The target is a WhiB family transcriptional regulator from Scardovia wiggsiae.

Target sequence: MTSFRKTSAVRGKGSSVMAWQEAARCRGLSARRADELFFAERPTRSGTAQAVLFCHQCPVRCECAALGLAYSFEQGIFGGLPFYARKALRVLFYERVEVDHRAFERAAVRDRFVAFRDFIDKDPEVLVEAVVKGREDAHAAQRRRQATQPVQRVSRVPVGESVPMGAQGILF

Starting binder sequence: QSSPYAHHVKEFLKSKEFKSLPPENQKELEYLLYKYADKGGFLTEKSLKAIVRDLRSKGKYDLAKIFKKLFGMEDFP

Predicted structure:
């Protein structure tokens, strides 16, 4: 219910959580290109990097990322953040912003959007932190899955003997 | 044959806010979202206002109020 009054900066201040989209860089793309760039069925490292670079130049990337957080979208790239990075960004938000988690998750979508947008806008470097943390978290999760599966392990050898270096499961 | 409007509308349709609605409301709003989304699947401010106007023209004022809440439009008349 309480709206936040702005004193100096008004950015994407439409009456809805979607008002910022008029300024989005990706509006210049065809629907097919937007799907390929941001919603690839089989994402590649190169394709994801291309989307991240594209969104970096978007004047409303903070609002776009905040939208993905406010609705907890699970697919696609929003504000240059794939889902694994948006999960990490949510963790960073709860670590640094003092809110009652239960009350916040029940808040109106506008209040959640504004809180996420303001968090990102105050420190846009958090978007980079989210990508780095998100990759690290995804790598750790992949290693846990591989460690719990029946896979052939490298045999241990006595001191003084070489061990073939086996390929490790790598996330990507 | 892929839907050119898919990505923003599709993700919203999976959200807990939308899924919590009665099935009749989900069906009608899904139709309106696809009808009024722009090229590329964006739910722009113009799209959202058009949906509210459509609902009001049909006398569906309660659903229009619900819709405005789903998109943070409570401040709109």
């Amino acid at each position: 219910m309480t709206s936040f009054r702005k004193t100096s900066a008004v950015r994407g201040k439409g009456s809805s959580v979607m008002a910022w989209q008029e300024a989005a860089r990706c509006r210049g793309l065809s629907a097919r290109r937007a799907d390929e760039l941001f919603f690839a069925e089989r994402p590649t490292r190169s394709g994801t990097a291309q989307a991240v670079l594209f969104c970096h130049q978007c004047p409303v990337r903070c609002e776009c990322a905040a939208l993905g957080l406010a609705y907890s979208f699970e697919q696609g790239i929003f504000g240059g953040l794939p889902f694994y990075a948006r999960k990490a960004l949510r963790v960073l938000f709860y670590e640094r912003v003092e809110v009652d988690h239960r009350a916040f998750e029940r808040a109106a979508v506008r209040d959640r959007f504004v809180a996420f947008r303001d968090f990102i806008d105050k420190d846009p470097e958090v978007l980079v932190e989210a990508v780095v943390k998100g990759r690290e978290d995804a790598h750790a999760a992949q290693r846990r899955r591989q460690a719990t599966q029946p896979v052939q392990r490298v045999s241990r050898v006595p001191v003084g003997e070489s061990v073939p270096m086996g390929a490790q499961g790598i996330l990507f | 044959q892929s839907s050119p409007y898919a990505h923003h509308v599709k993700e919203f349709l999976k959200s807990k806010e939308f899924k919590s609605l009665p099935p009749e409301n989900q069906k009608e709003l899904e139709y309106l979202l696809y009808k009024y989304a722009d090229k590329g699947g964006f739910l722009t401010e113009k799209s959202l206002k058009a949906i509210v106007r459509d609902l009001r023209s049909k006398g569906k004022y309660d659903l229009a109020k619900i819709f405005k809440k789903l998109f943070g439009m409570e401040d709109f008349p």

Every structure and outcome described here is a computed prediction, not a measurement.

The first step is L70T+G72Q+M73K. Binder Leu70 makes a backbone hydrogen bond to target Tyr71, Gly72 lies lightly against target Ser15, Ser16, Val109 and Arg110, and Met73 grazes Ser16. Predicted binding is sharply reduced, and no reliable complex emerges. The loop may lack room for a side chain at position 72, though any of the changes could be responsible.

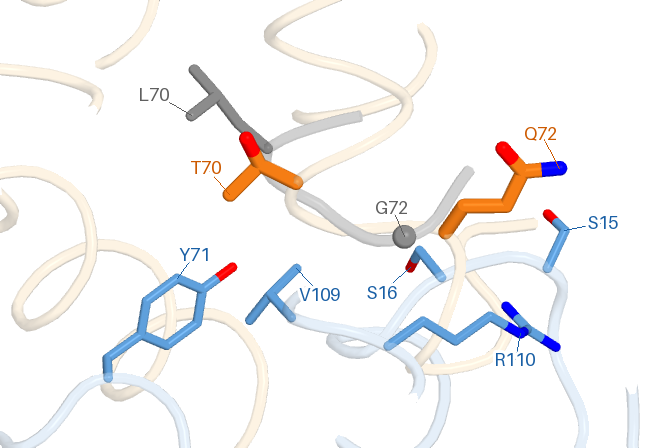
G72Q and L70T are overlaid on the earlier pose near target Ser16, Tyr71 and Arg110, with old side chains gray, new ones orange and target residues blue. Dashes in these pictures mark polar contacts in a single prediction; the text counts only contacts that most of the models share.

Next comes K16L+E45W+F76L. Binder Lys16 brushes target Glu105, Glu45 hydrogen-bonds to target Ser16 and rests on Ala19, and Phe76 has no consistent partner. The variant scores far below the running best, still the starting design. Its placement is uncertain, but exchanging a hydrogen-bonding carboxylate for a bulky indole is a plausible cost.

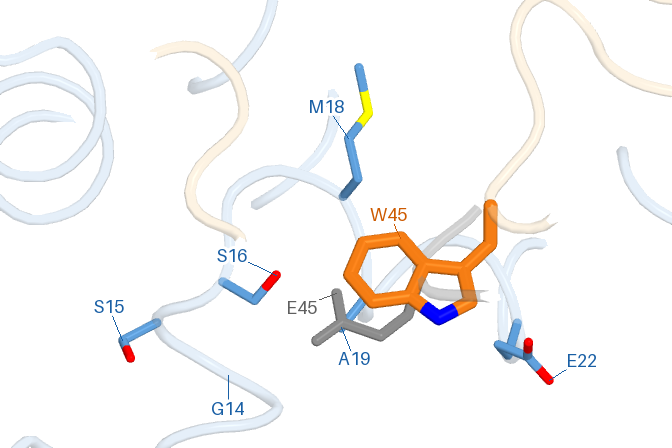
E45W is shown with target Ser15, Ser16, Met18 and Ala19.

E45M+G72L+F76Y revisits the Ser16 hydrogen bond of binder Glu45, the lightly touching Gly72 and the unengaged Phe76. It is predicted to bind much worse, with no dependable pose. Methionine is a poor substitute for a carboxylate as an acceptor, and leucine may crowd the glycine's site.

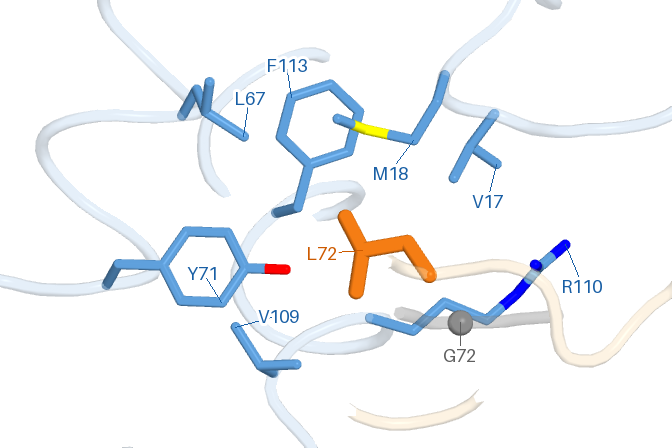
G72L is shown with target Val17, Met18, Tyr71, Val109 and Arg110.

F42N acts alone on a binder loop residue whose ring lies against target Gln21, Cys26 and Arg27. Predicted binding falls steeply, and the binder cannot be placed with confidence. In this background the ring appears to supply packing that a small amide cannot replace.

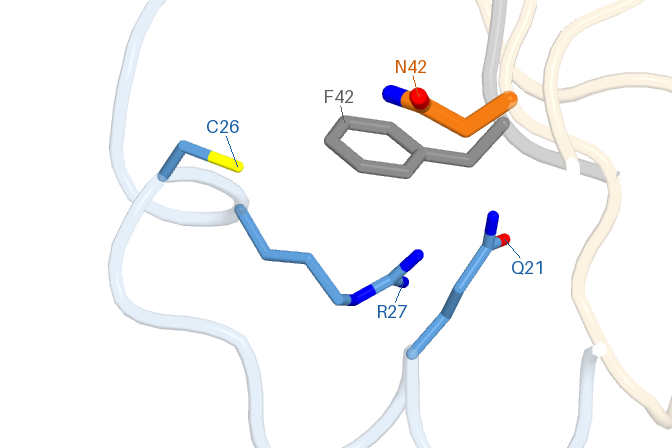
F42N is overlaid on the earlier pose beside target Gln21, Cys26 and Arg27.

K14R+S15R+E74P alters marginal contacts: binder Lys14 with target Gln75, binder Ser15 with Tyr71, and binder Glu74 with Ala108 and Arg110. The result scores far below the running best and yields no trustworthy complex. Such faint contacts do not explain the loss, although arginine's bulk or proline's rigid backbone might.

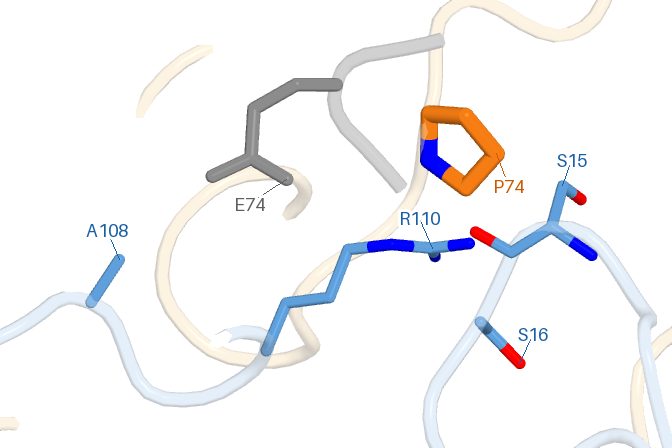
E74P is overlaid on the earlier pose near target Ala108 and Arg110.

H8W+E11N+E45R reaches into the binder's first helix. His8 hydrogen-bonds to target Gln21 and touches Phe78, while Glu11 lies against Phe39, Phe73 and Gln75 and bonds to the Gln75 backbone. Glu45, on the fourth helix, holds Ser16. The variant is predicted to bind far more weakly, and its pose is unresolved. Greater bulk at 8, shorter reach at 11 and reversed charge at 45 are all possible causes.

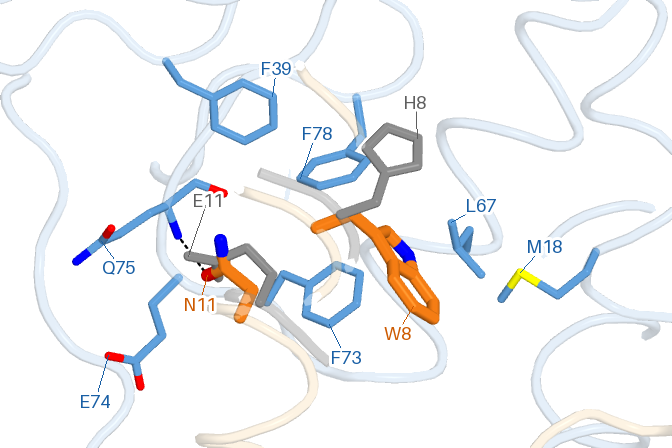
E11N and H8W are shown with target Met18, Phe39, Leu67, Phe73 and Gln75.

In E17W+L48V+M73S, binder Glu17 starts out in a salt bridge with target Arg112, Leu48 against Met18, and Met73 just within reach of Ser16. Predicted binding is greatly reduced. No convincing arrangement is found, but tryptophan cannot form the salt bridge, and valine may be too short to reach Met18.

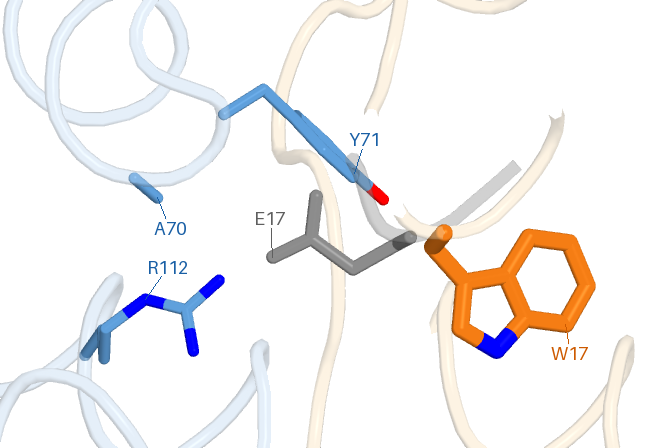
E17W is overlaid on the earlier pose beside target Ala70, Tyr71 and Arg112.

The next step is D38Q+L43Y+E45Y. Binder Asp38 pairs with the charge of target Arg27, Leu43 touches Met18 and bonds through its backbone to Gln21, and Glu45 bonds to Ser16. This design is also predicted to bind much worse, without a settled pose. Losing acidic groups while adding large rings may be more than this surface accommodates.

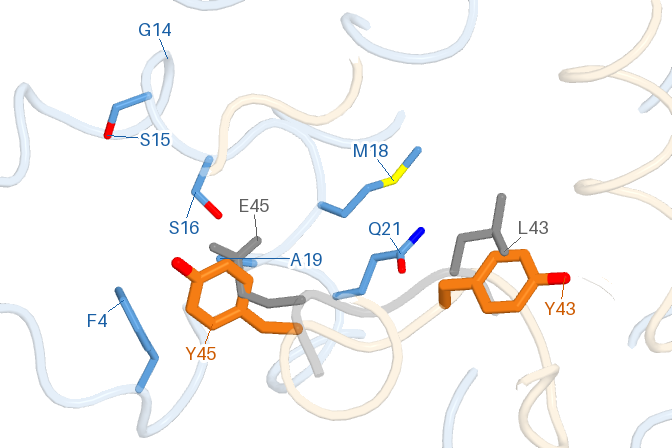
E45Y and L43Y are shown with target Ser16, Met18, Ala19 and Gln21.

H7L+H8F+E11Q returns to the first helix, where binder His7 rests on target Phe39, His8 bonds to Gln21, and Glu11 meets Phe39, Phe73 and Gln75. Predicted binding is essentially unchanged, so the starting design stays. Leu7 covers target Ala34, Phe38 and Phe39, Phe8 settles among Met18, Leu67, Tyr71 and Phe73, and Gln11 adds Phe78. The hydrogen bonds from positions 8 and 11 disappear, however, as does the backbone bond between binder Phe71 and target Val17. The new hydrophobic packing may merely offset these losses.

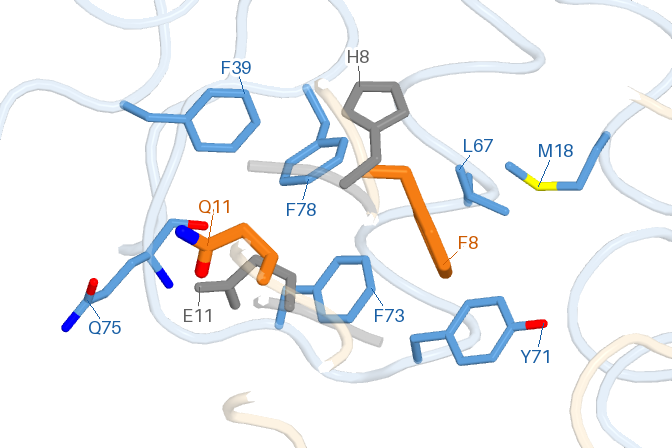
E11Q and H8F are shown with target Met18, Phe39, Leu67, Tyr71, Phe73 and Gln75.

H8F+L48I+E74D replaces binder His8 at target Gln21, Leu48 at Met18, and Glu74 at the fringe of Ala108 and Arg110. It scores below the running best. Phe8 reaches target Leu67, Phe73 and Phe78, but neither Ile48 nor Asp74 keeps a stable contact. Binder Leu43 also leaves Met18, Phe42 leaves Arg27, and Phe71 loses its bond to Val17. Uncovering Met18 is a likely part of the cost.

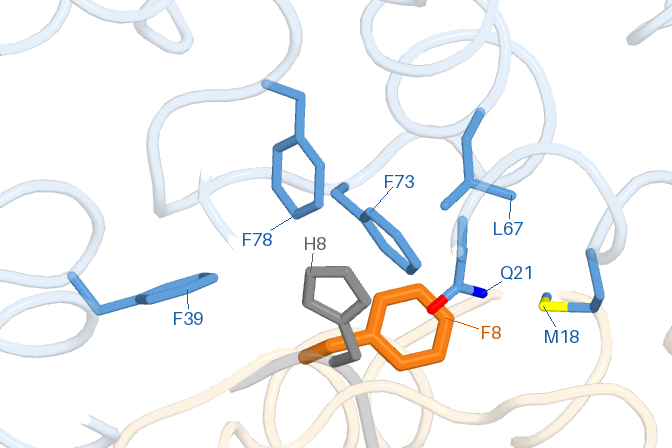
H8F is shown with target Met18, Gln21, Leu67, Phe73 and Phe78.

K14R+E45L+E74A combines changes at binder Lys14, which skims target Gln75, Glu45, which bonds to Ser16, and Glu74, which skims Ala108 and Arg110. Predicted binding drops heavily, leaving no credible pose. Leucine cannot hydrogen-bond through its side chain, which again points toward position 45 without isolating it.

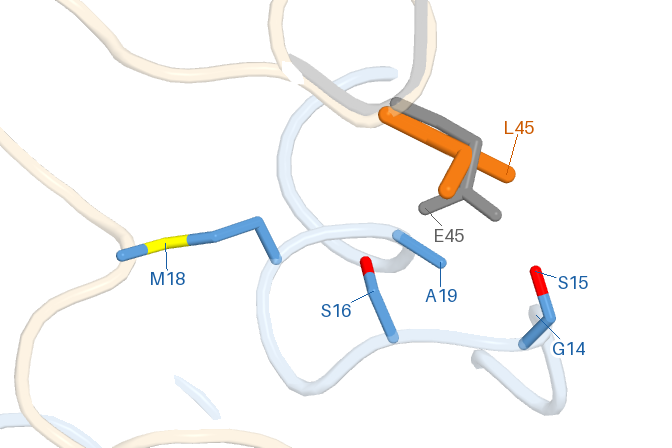
E45L is overlaid on the earlier pose near target Ser15, Ser16 and Ala19.

H7N changes only the binder histidine resting on target Phe39. Predicted binding is improved, and this design becomes the running best. Asn7 keeps the Phe39 contact and adds a hydrogen bond to target Asp35, probably because its compact amide presents a donor at a suitable distance from the carboxylate. Elsewhere, binder Glu45 settles against target Ser15 and Ser16 and gains a bond to the Ser16 backbone, while Leu43 releases Met18 and Gln21.

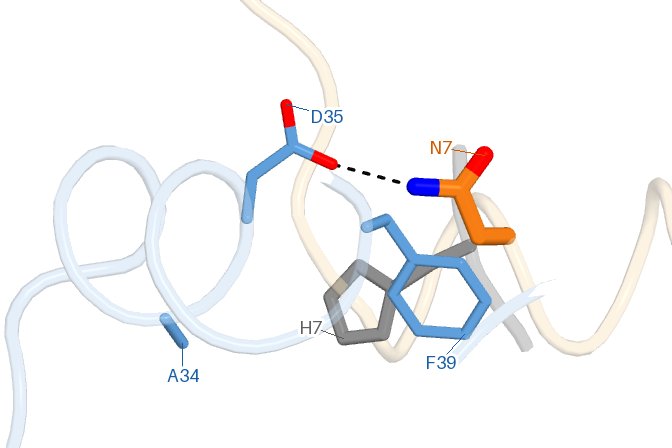
H7N is shown with target Ala34, Asp35 and Phe39.

Y5H+E11Q+D75G is made with Asn7 in place. Binder Tyr5 grazes target Arg27, and Glu11 lies on Phe73 and Gln75 while bonding to the backbone of target Glu74 and Gln75. Binder Asp75 touches Lys13 and forms a salt bridge with Arg110. The variant is predicted to bind more tightly, and all three changes are carried forward. His5 lies against target Ala31 and Asp35, Gln11 adds Phe39 and hydrogen-bonds to Gln75, and binder Lys14 now bonds to Gln75 too. Gly75 only brushes target Lys13 and Gly14. A neutral amide may suit the partly aromatic site at position 11 better than a charge, but the gain belongs to the set, and it comes despite the lost salt bridge.

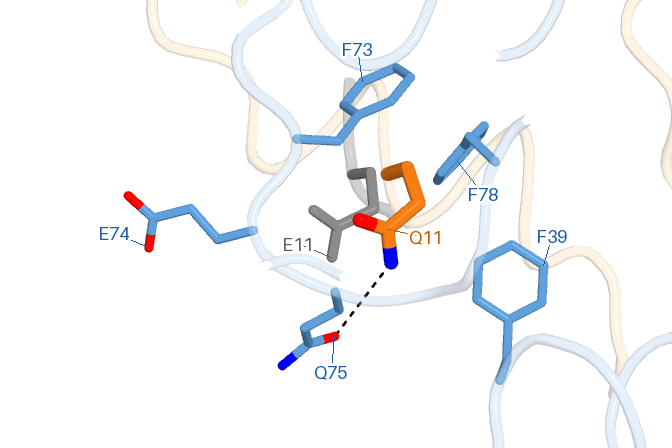
E11Q is shown with target Phe39, Phe73, Glu74, Gln75 and Phe78.

H8F+S15T+F42N follows. In the running best, binder His8 bonds to target Gln21, Ser15 rests on Tyr71, and Phe42 lies against Arg27 alone. The new design scores above it and takes its place. Phe8 fills the hydrophobic patch of target Met18, Leu67, Tyr71 and Phe73, and Thr15, with its extra methyl, spans Tyr71 and Phe73. Asn42 makes only glancing contact with Gln21 and Arg27.

Context seems to matter here. F42N was very costly alone, but the ring has since lost part of its packing, and a better anchored first helix may make it dispensable. Phe8 now coexists with the bond from binder Phe71 to target Val17, which both earlier Phe8 variants lost. No single change can be given the credit.

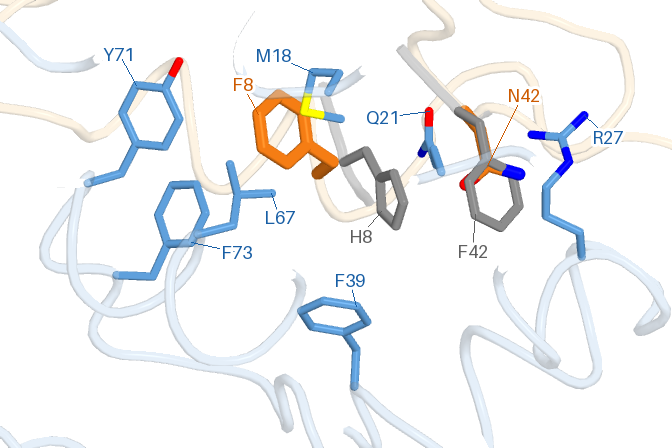
H8F and F42N are shown with target Met18, Gln21, Arg27, Leu67, Tyr71 and Phe73.

E45H tests binder Glu45 by itself, a residue that lies against target Ser15, Ser16 and Ala19 and bonds to both the side chain and backbone of Ser16. The variant is predicted to bind worse and is set aside. His45 still touches both serines and bonds to Ser16, but it exchanges the Ser16 backbone bond for one to Gly14 and loses Ala19. The flexible carboxylate probably fits this loop better than a ring does, in keeping with the poor showing of every other variant that replaces it.

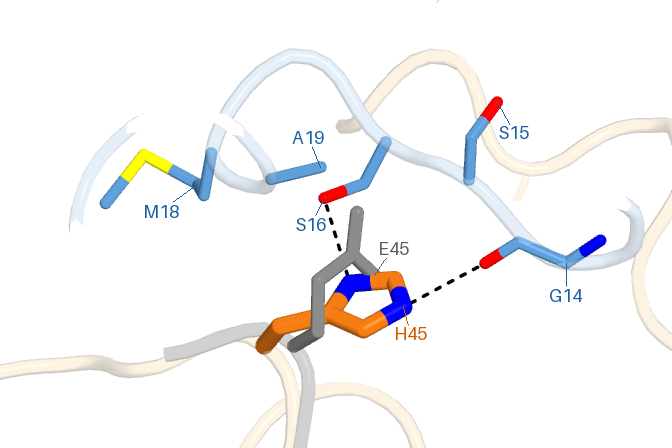
E45H is shown with target Gly14, Ser15, Ser16 and Ala19.

The best design overall carries Y5H+H7N+H8F+E11Q+S15T+F42N+D75G. It is predicted to bind far better than the starting design, with a confidently modelled interface.

Final binder sequence: QSSPHANFVKQFLKTKEFKSLPPENQKELEYLLYKYADKGGNLTEKSLKAIVRDLRSKGKYDLAKIFKKLFGMEGFP

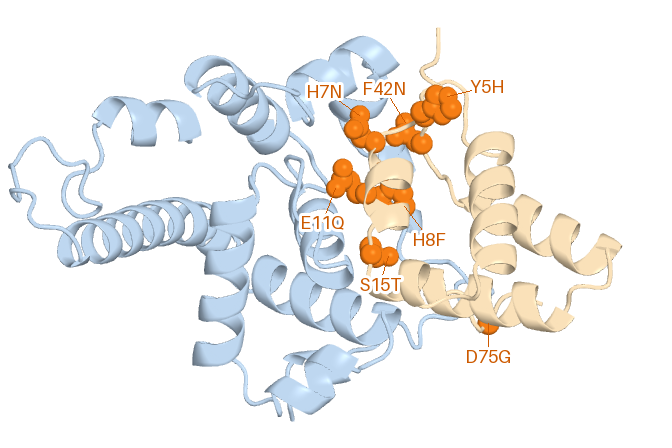
The final complex is shown with the target pale blue, the binder pale orange and the side chains that differ from the start as orange spheres.

The predictions favor a first helix that combines hydrophobic packing with well placed polar groups. Binder Phe8, Phe12 and Thr15 cover the patch around target Tyr71 and Phe73. Beside them, a small amide at 7 bonds to target Asp35, the clearest isolated gain, while Gln11 and Lys14 hold Gln75. The models also favor keeping glutamate at 45 for target Ser16, glutamate at 17 for Arg112, and leucine at 48 for Met18. Binder residues 70 to 72 contribute backbone bonds to target Tyr71, Val17 and Arg110, and position 72 is probably best left as glycine, although its replacements appear only in combinations. The predictions argue against hydrophobic, aromatic or positively charged replacements at 45, against shortening or branching the side chain differently at 48, and against removing the ring at 42 from the unmodified starting interface.